The target was a DUF6036 domain-containing protein from Actinomycetes: MTVYMSPEQTKQLLHELASRMNDAGIQGFIRVVGGAAIALLNPARRLTVDIDALVLPLGSADSIIAELAEKYELPEDWINDAAKGFIPLVGLDEWIEVEVIGGVSISIASIDMLLAMKLYANRSTRDADDITFLLDACNITSVEHAQEIYERYHAQDVIKDSAVIRIEHWLASRN

The starting design was a 65-residue, three-helix minibinder: MIDPLQIQYDLIMAAKAAGFSEKEAIKIAAEKLMPIYKRIVLGNNINETIEEYKERKRRERRERR

In silico complex, binder last:
């Protein structure tokens, strides 16, 4: 059974996770990316299946995550770091703080960082919609502009041809 | 096994222990990791700078159109 979360439910679950981490004495970071981050930024994107997030220190909240999954009858991977290989090692100071609960902070990736991550993945129809939102939010004016942002986070790489075509189509649909 | 993301956390905590605010600690950690990241990225091709790599890839993309 696929469970969908609204932005409101996403915020509440992240708040409760951070609150329990703080109660356990963990000084931590919850860094949200992917669809959950975009859903928090884009009012038209109402649902996400899971929360792509890095929870630091690594492994520190595993038991809390499992307890929340049981409490709310969520899949065991309702929050997961499967996307961590796509999270840039640069731009650590660019994350946007959403909330701080004691020693635990919740943040989302910047719109530039989210765009770069989505252009790297470019896997699905949902990615296409997310890319369109992010191209507009980042005020992209050319493929070269998008490539400059992309390379900030993915050095030694270029945007996939399929994503370049998507950007060109989006640019042509504007003036 | 030590994950680069855990290294980021450790650097932030070390800076906070030294008395820096969390915001400043994050900035310090970002600055300390940048040279390491560049070394990892550039280690694949000693004959090519990041700028040269980027221009080559842009040229290759244009030529496919």

Binder helix 1 lay across a largely hydrophobic patch formed by target strand residues F29, L54 and L56 and loop residues P57 and L58, with K84 at its edge. Helix 2 followed the target loop from L89 to D93, and helix 3 reached a more polar area around target E151 and Q156. All structures and changes in binding described here were computed, not measured. Each mutant was made from the incumbent, the best design up to that point, and compared with it.

## Mutant 1: L5Y+Q6V

In binder helix 1, L5 rested against target L54 and K84. Its neighbor Q6 touched target P57 and L58 and hydrogen-bonded to the L58 backbone.

The pair ranked better and became the incumbent. Y5 kept the leucine's contacts, reached target L89 and hydrogen-bonded to the I87 backbone, while V6 only grazed target L58. A better fit at position 5 seemed the likelier cause, though this mutant alone could not separate the two mutations.

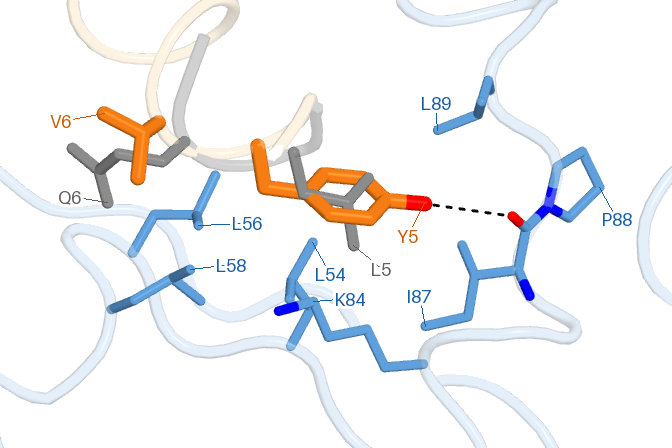
L5Y+Q6V, with old side chains in gray, new ones in orange, and target residues including L54, L58, K84, I87 and L89 in blue. Dashes in these pictures mark polar contacts in a single prediction; the discussion ignores those that don't recur across predictions.

## Mutant 2: L33F

Binder L33, in helix 2, had no consistent contact with the target. Phenylalanine there gave a large predicted gain and was carried forward with L5Y+Q6V.

F33 settled against target L89, probably because the larger ring spanned a gap that leucine left open. The interface also shifted elsewhere: binder Y5 added a hydrogen bond to the target K84 backbone, and binder Q8 lost its bond to target R31.

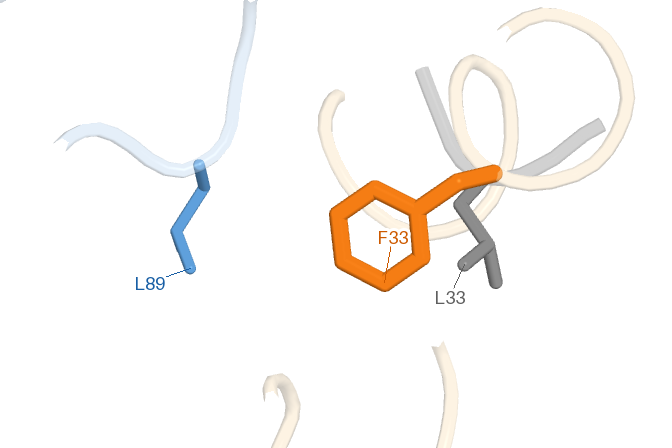
L33F beside target L89.

## Mutant 3: V6I+Y9W

Binder V6 now sat against target L58. Binder Y9 lay on target F29, L56 and P57 and hydrogen-bonded to the Q27 backbone. Enlarging both was predicted to diminish binding, and the incumbent stayed.

I6 still met target L58. W9 spread onto target Q27 and G28 but lost the hydrogen bond, and binder M13 came off target F29. The extra surface may not have repaid those losses.

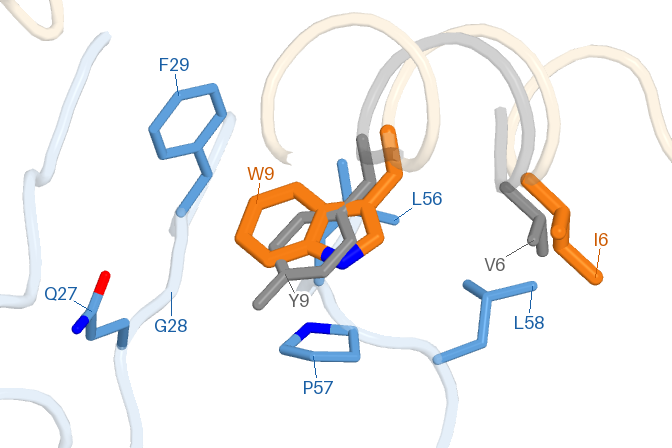
V6I+Y9W among target Q27, G28, F29, L56, P57 and L58.

## Mutant 4: E63L

Near the end of binder helix 3, E63 made no lasting contact with the target. The ranking hardly moved, and the mutation was not kept. L63 found no partner either, so its hydrophobic side chain presumably had nothing to bury against.

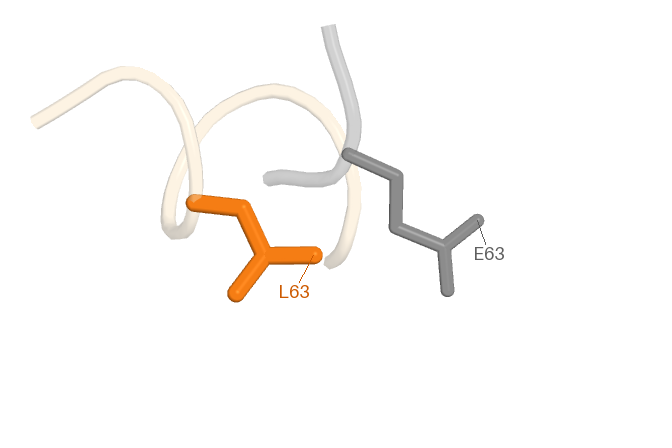
E63L, with the old binder laid onto the new pose and no target residue near enough to draw.

## Mutant 5: Y5L+M13Y

Binder Y5 touched target L54, K84, I87 and L89, with hydrogen bonds to the K84 and I87 backbones, while binder M13 leaned on target F29. The result was a predicted loss, and both mutations were dropped.

L5 kept the packing without the hydrogen bonds. Y13 took over the bond to the target Q27 backbone from binder Y9, which shifted toward target R31 and L92, and binder F33 lost target L89. Either the reversion or this rearrangement could have been responsible.

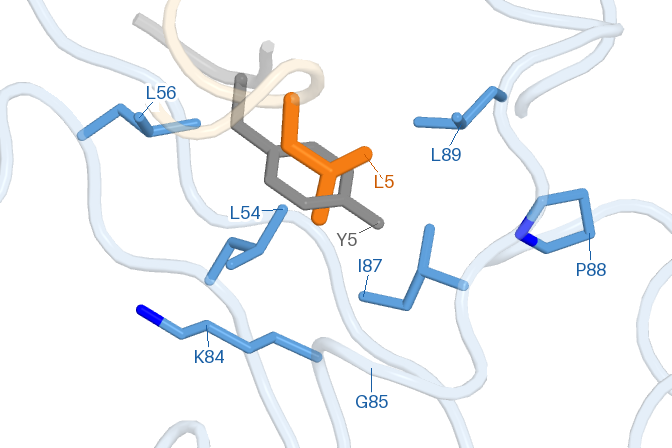
Y5L among target residues including L54, K84, I87 and L89.

## Mutant 6: Y37F+K54N

Y37 in binder helix 2 covered target L89 and V90, and K54 in binder helix 3 lay along target E151 and A155. This mutant ranked about level with the incumbent, which remained in place.

Both new residues kept those partners, and N54 added a hydrogen bond to the target E151 backbone. That suggested that neither the tyrosine's hydroxyl nor the lysine's charge was essential.

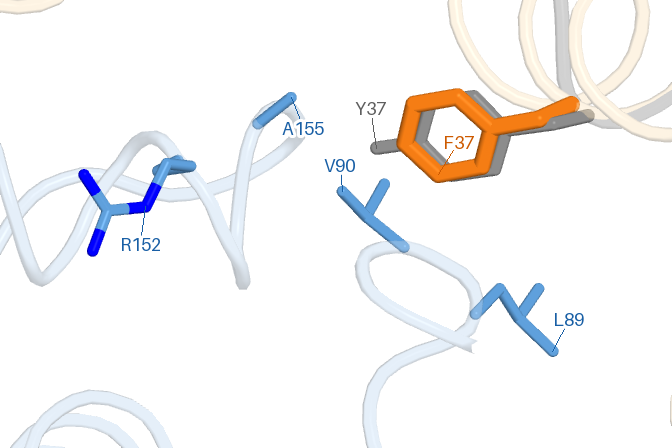
Y37F near target L89, V90, R152 and A155.

## Mutant 7: D3E+I26Y

D3, in the binder's opening loop, formed a salt bridge with target K84, and I26 in binder helix 2 nestled against target L92 and D93. The combination ranked far worse and was discarded.

The binder could no longer be placed reliably, so its new contacts were unknown. Tyrosine may have been too bulky beside the target loop, but the longer acid at position 3 could also have contributed.

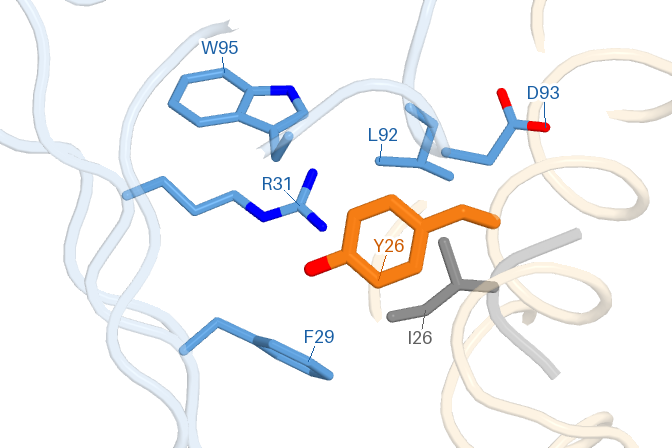
I26Y laid onto the earlier design's pose, near target F29, R31, L92, D93 and W95.

## Mutant 8: Y5D+R61K

Binder Y5 occupied the patch around target L54, K84, I87 and L89, and R61 in binder helix 3 touched target V158. A large predicted loss ruled this pair out.

No trustworthy arrangement of the complex emerged. Arginine to lysine is conservative, so suspicion fell on D5: a short, charged side chain is costly to strip of water and covers little hydrophobic surface.

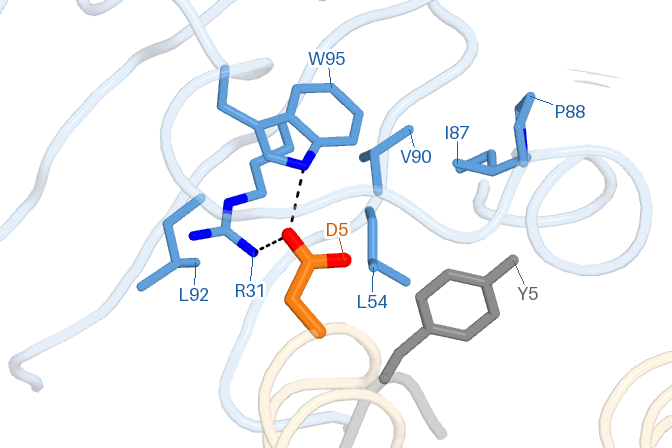
Y5D with target residues including R31, L54, I87 and L92.

## Mutant 9: V6Q

Binder V6 contacted only target L58. Restoring the original glutamine left predicted binding essentially unchanged, and valine stayed.

Q6 touched target L58 and regained the bond to its backbone, to no clear benefit. With the two residues about interchangeable here, the gain in mutant 1 most likely came from L5Y.

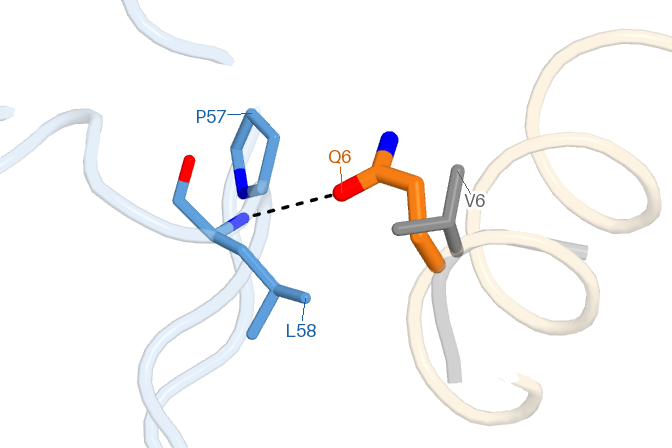
V6Q beside target P57 and L58.

## Mutant 10: Y37E+I40L

Binder Y37 and I40 both pressed on target L89 from helix 2, with Y37 also reaching target V90. Together these mutations were predicted to destabilize the complex greatly, and neither was kept.

E37 stayed against the same residues, whereas L40 lost contact. Setting a carboxylate on nonpolar side chains was a plausible penalty, as was the missing packing at position 40.

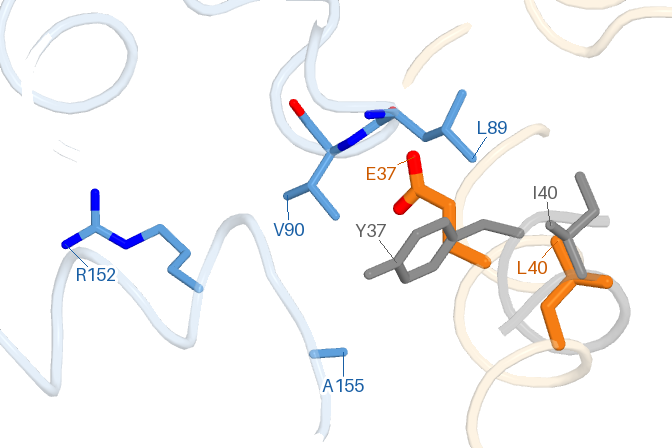
Y37E+I40L near target L89, V90, R152 and A155.

## Mutant 11: K16I+F33V

K16 in binder helix 1 only brushed target Q27, while binder F33 rested on target L89. The mutant ranked far worse and was set aside.

I16 remained marginal and V33 still touched target L89, but binder Q8 lost its hydrogen bond to the L89 backbone, and binder V6 and I12 lost target L58 and L92, respectively. Given mutant 2, removing the ring was the likelier cause.

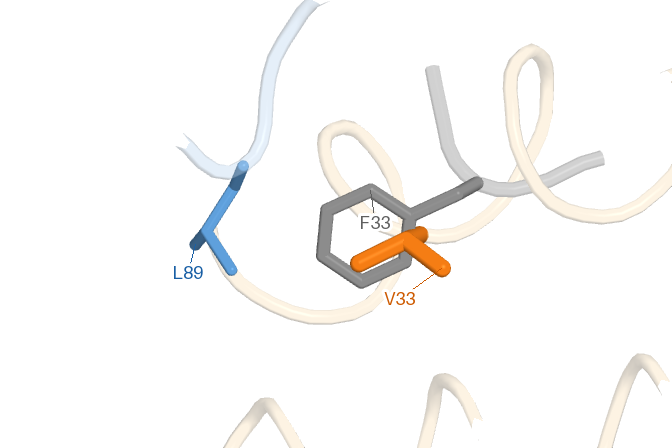
F33V next to target L89.

## Mutant 12: Q8M+I12Y

Both helix 1 residues touched target L92. Binder Q8 also hydrogen-bonded to the target L89 backbone, and binder I12 met target F29. Replacing them was predicted to diminish binding sharply, so the incumbent stood.

The modelled placement was too uncertain to read contacts from. Methionine lacks glutamine's hydrogen-bonding amide, and tyrosine may have overfilled the space between target F29 and L92.

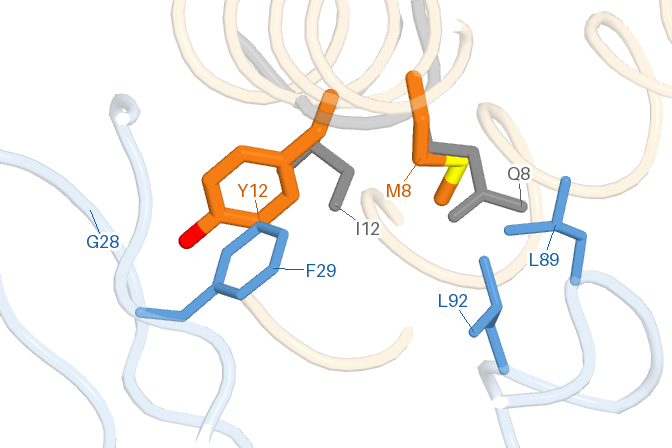
Q8M+I12Y with target G28, F29, L89 and L92.

## Mutant 13: Y5I

Binder Y5 combined packing around target L54 and L89 with hydrogen bonds to the K84 and I87 backbones. Isoleucine ranked about the same and did not displace it.

I5 sat against target L54, L56 and K84 without those bonds. They therefore looked dispensable, provided a hydrophobic side chain of suitable shape filled the patch.

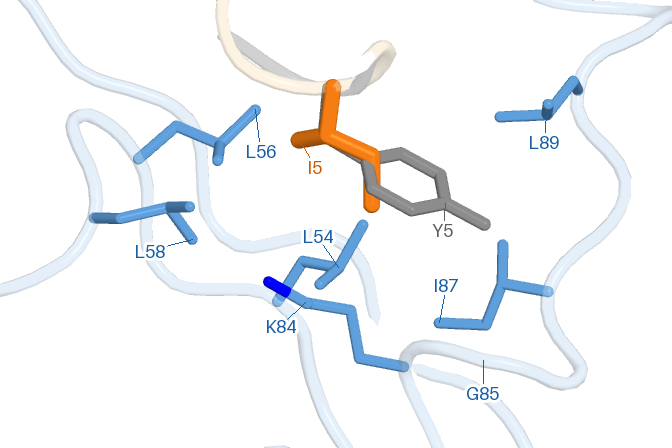
Y5I among target residues including L54, L56, K84 and I87.

## Mutant 14: F33Y+Y53N

Binder F33 lay on target L89, and Y53 in binder helix 3 on target A155 and Q156. The pair brought a predicted loss and was rejected.

Y33 retained target L89, although binder I40 lost it, and N53 no longer held any contact. Lost helix 3 packing was a reasonable explanation, but a cost from the new hydroxyl at position 33 could not be excluded.

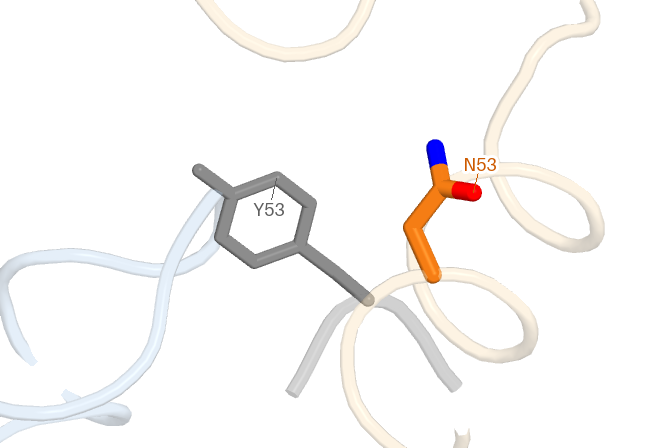
Y53N, with the old binder overlaid on the new pose and no target residue within drawing range.

## Mutant 15: K16E+I40W

Binder K16 sat at the fringe near target Q27, and binder I40 touched target L89. This mutant ranked far below the incumbent and went no further.

It yielded no dependable model of the complex. Tryptophan might have crowded target L89, or the charge reversal might have been unfavorable against an acidic target, but there were no contacts to decide between them.

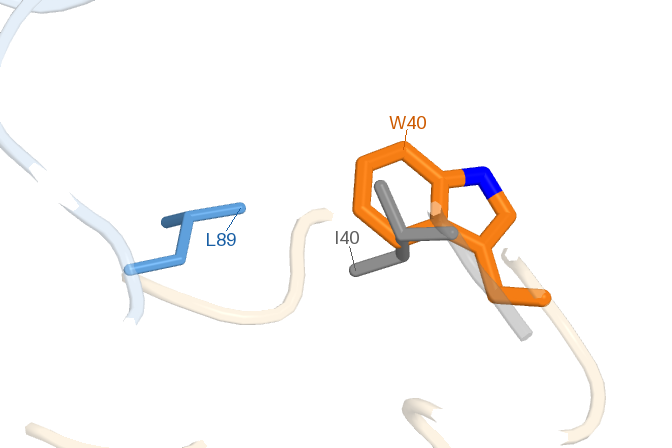
I40W laid onto the earlier design's pose beside target L89.

## Mutant 16: E22L

E22 in binder helix 2 touched target F29 and hydrogen-bonded to S105, but lay close to the target's similarly charged E97. Leucine produced no clear predicted change and was not adopted.

L22 kept only the contact with target F29. Relief from repulsion may have roughly offset the lost hydrogen bond.

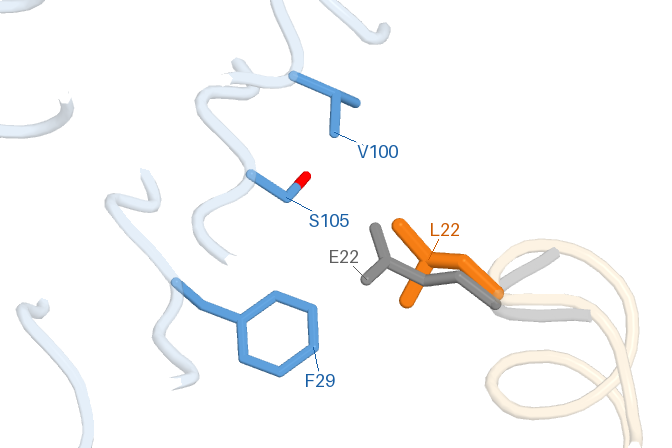
E22L near target F29, V100 and S105.

## Mutant 17: K38R+K54I

K38 in binder helix 2 had no regular target partner, whereas binder K54 touched target E151 and A155. The mutations were predicted to destabilize the complex and were left behind.

Neither new residue engaged the target, and binder I12, Y37 and I40 lost target L92, V90 and L89, respectively. Since asparagine had been tolerated at position 54, branched, nonpolar isoleucine may have suited this polar edge poorly, though K38R was never tested alone.

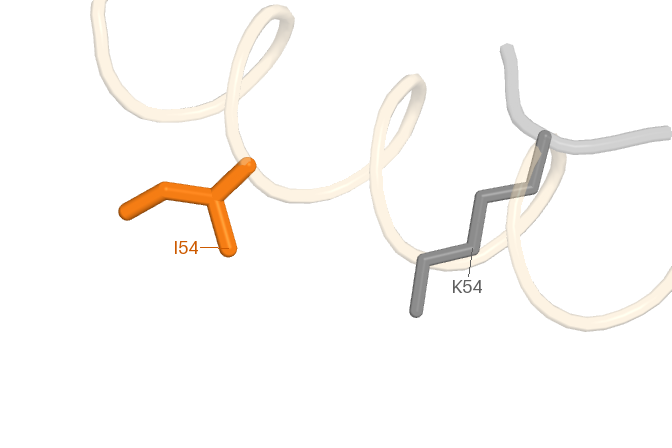
K54I, with the old binder superposed on the new pose and no target residue close enough to show.

## Mutant 18: E22L+R61N

Binder E22 contacted target F29 and S105, and binder R61 lay against target V158. Predicted binding was about the same, so the incumbent was retained.

L22 still met target F29, and N61 still met target V158. As E22L alone had been neutral, arginine's length and charge appeared to matter little at position 61.

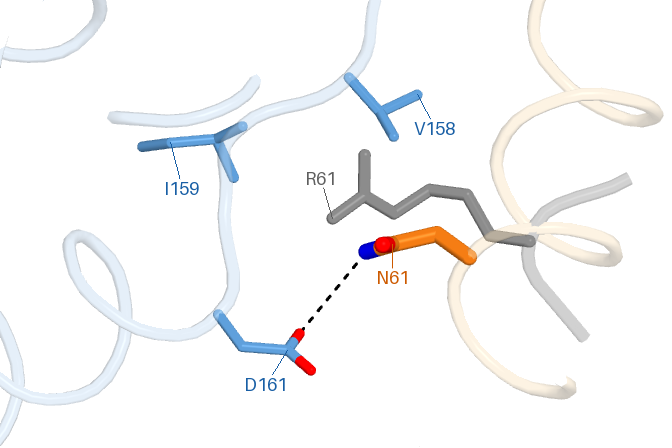
R61N near target V158, I159 and D161, with the old binder laid onto the new pose.

## What the predictions favored

The best design carried L5Y+Q6V+L33F and ranked far better than the start, with a confidently predicted interface: MIDPYVIQYDLIMAAKAAGFSEKEAIKIAAEKFMPIYKRIVLGNNINETIEEYKERKRRERRERR

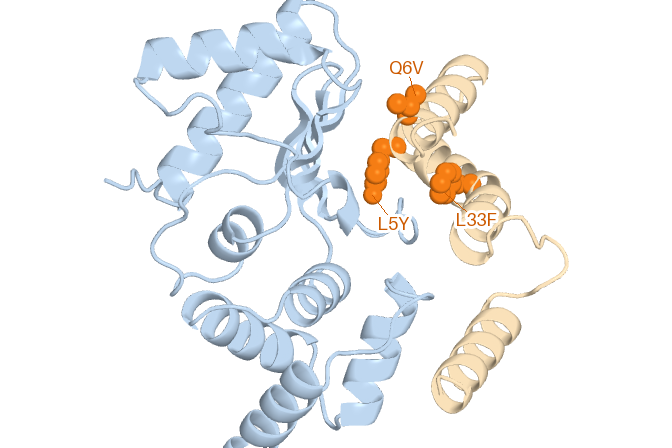
The whole final complex, with the target in pale blue, the binder in pale orange and the side chains of L5Y+Q6V+L33F as orange spheres.

The predictions favored hydrophobic cover for target L89 and V90 from binder helix 2. Phenylalanine at position 33 was the clearest gain, accompanied by an aromatic ring at 37 and isoleucine at 40. On helix 1, position 5 did best with tyrosine or isoleucine against target L54 and K84. Binder Q8 and Y9 supplied hydrogen bonds to the target backbone, while binder I12, M13 and I26 covered the surface around target F29 and L92. Helix 3 fared best with tyrosine at 53 and a polar residue at 54. Apart from positions 5 and 33, these preferences rested on paired mutations and were less certain.

Binder positions 6, 22, 61 and 63 accepted substitutions with little predicted effect. The changes to avoid, again judging from pairs, were acids on the hydrophobic patches at 5 and 37, bulky aromatics in place of isoleucine at 12, 26 and 40, and smaller side chains in place of the rings at 33 and 53.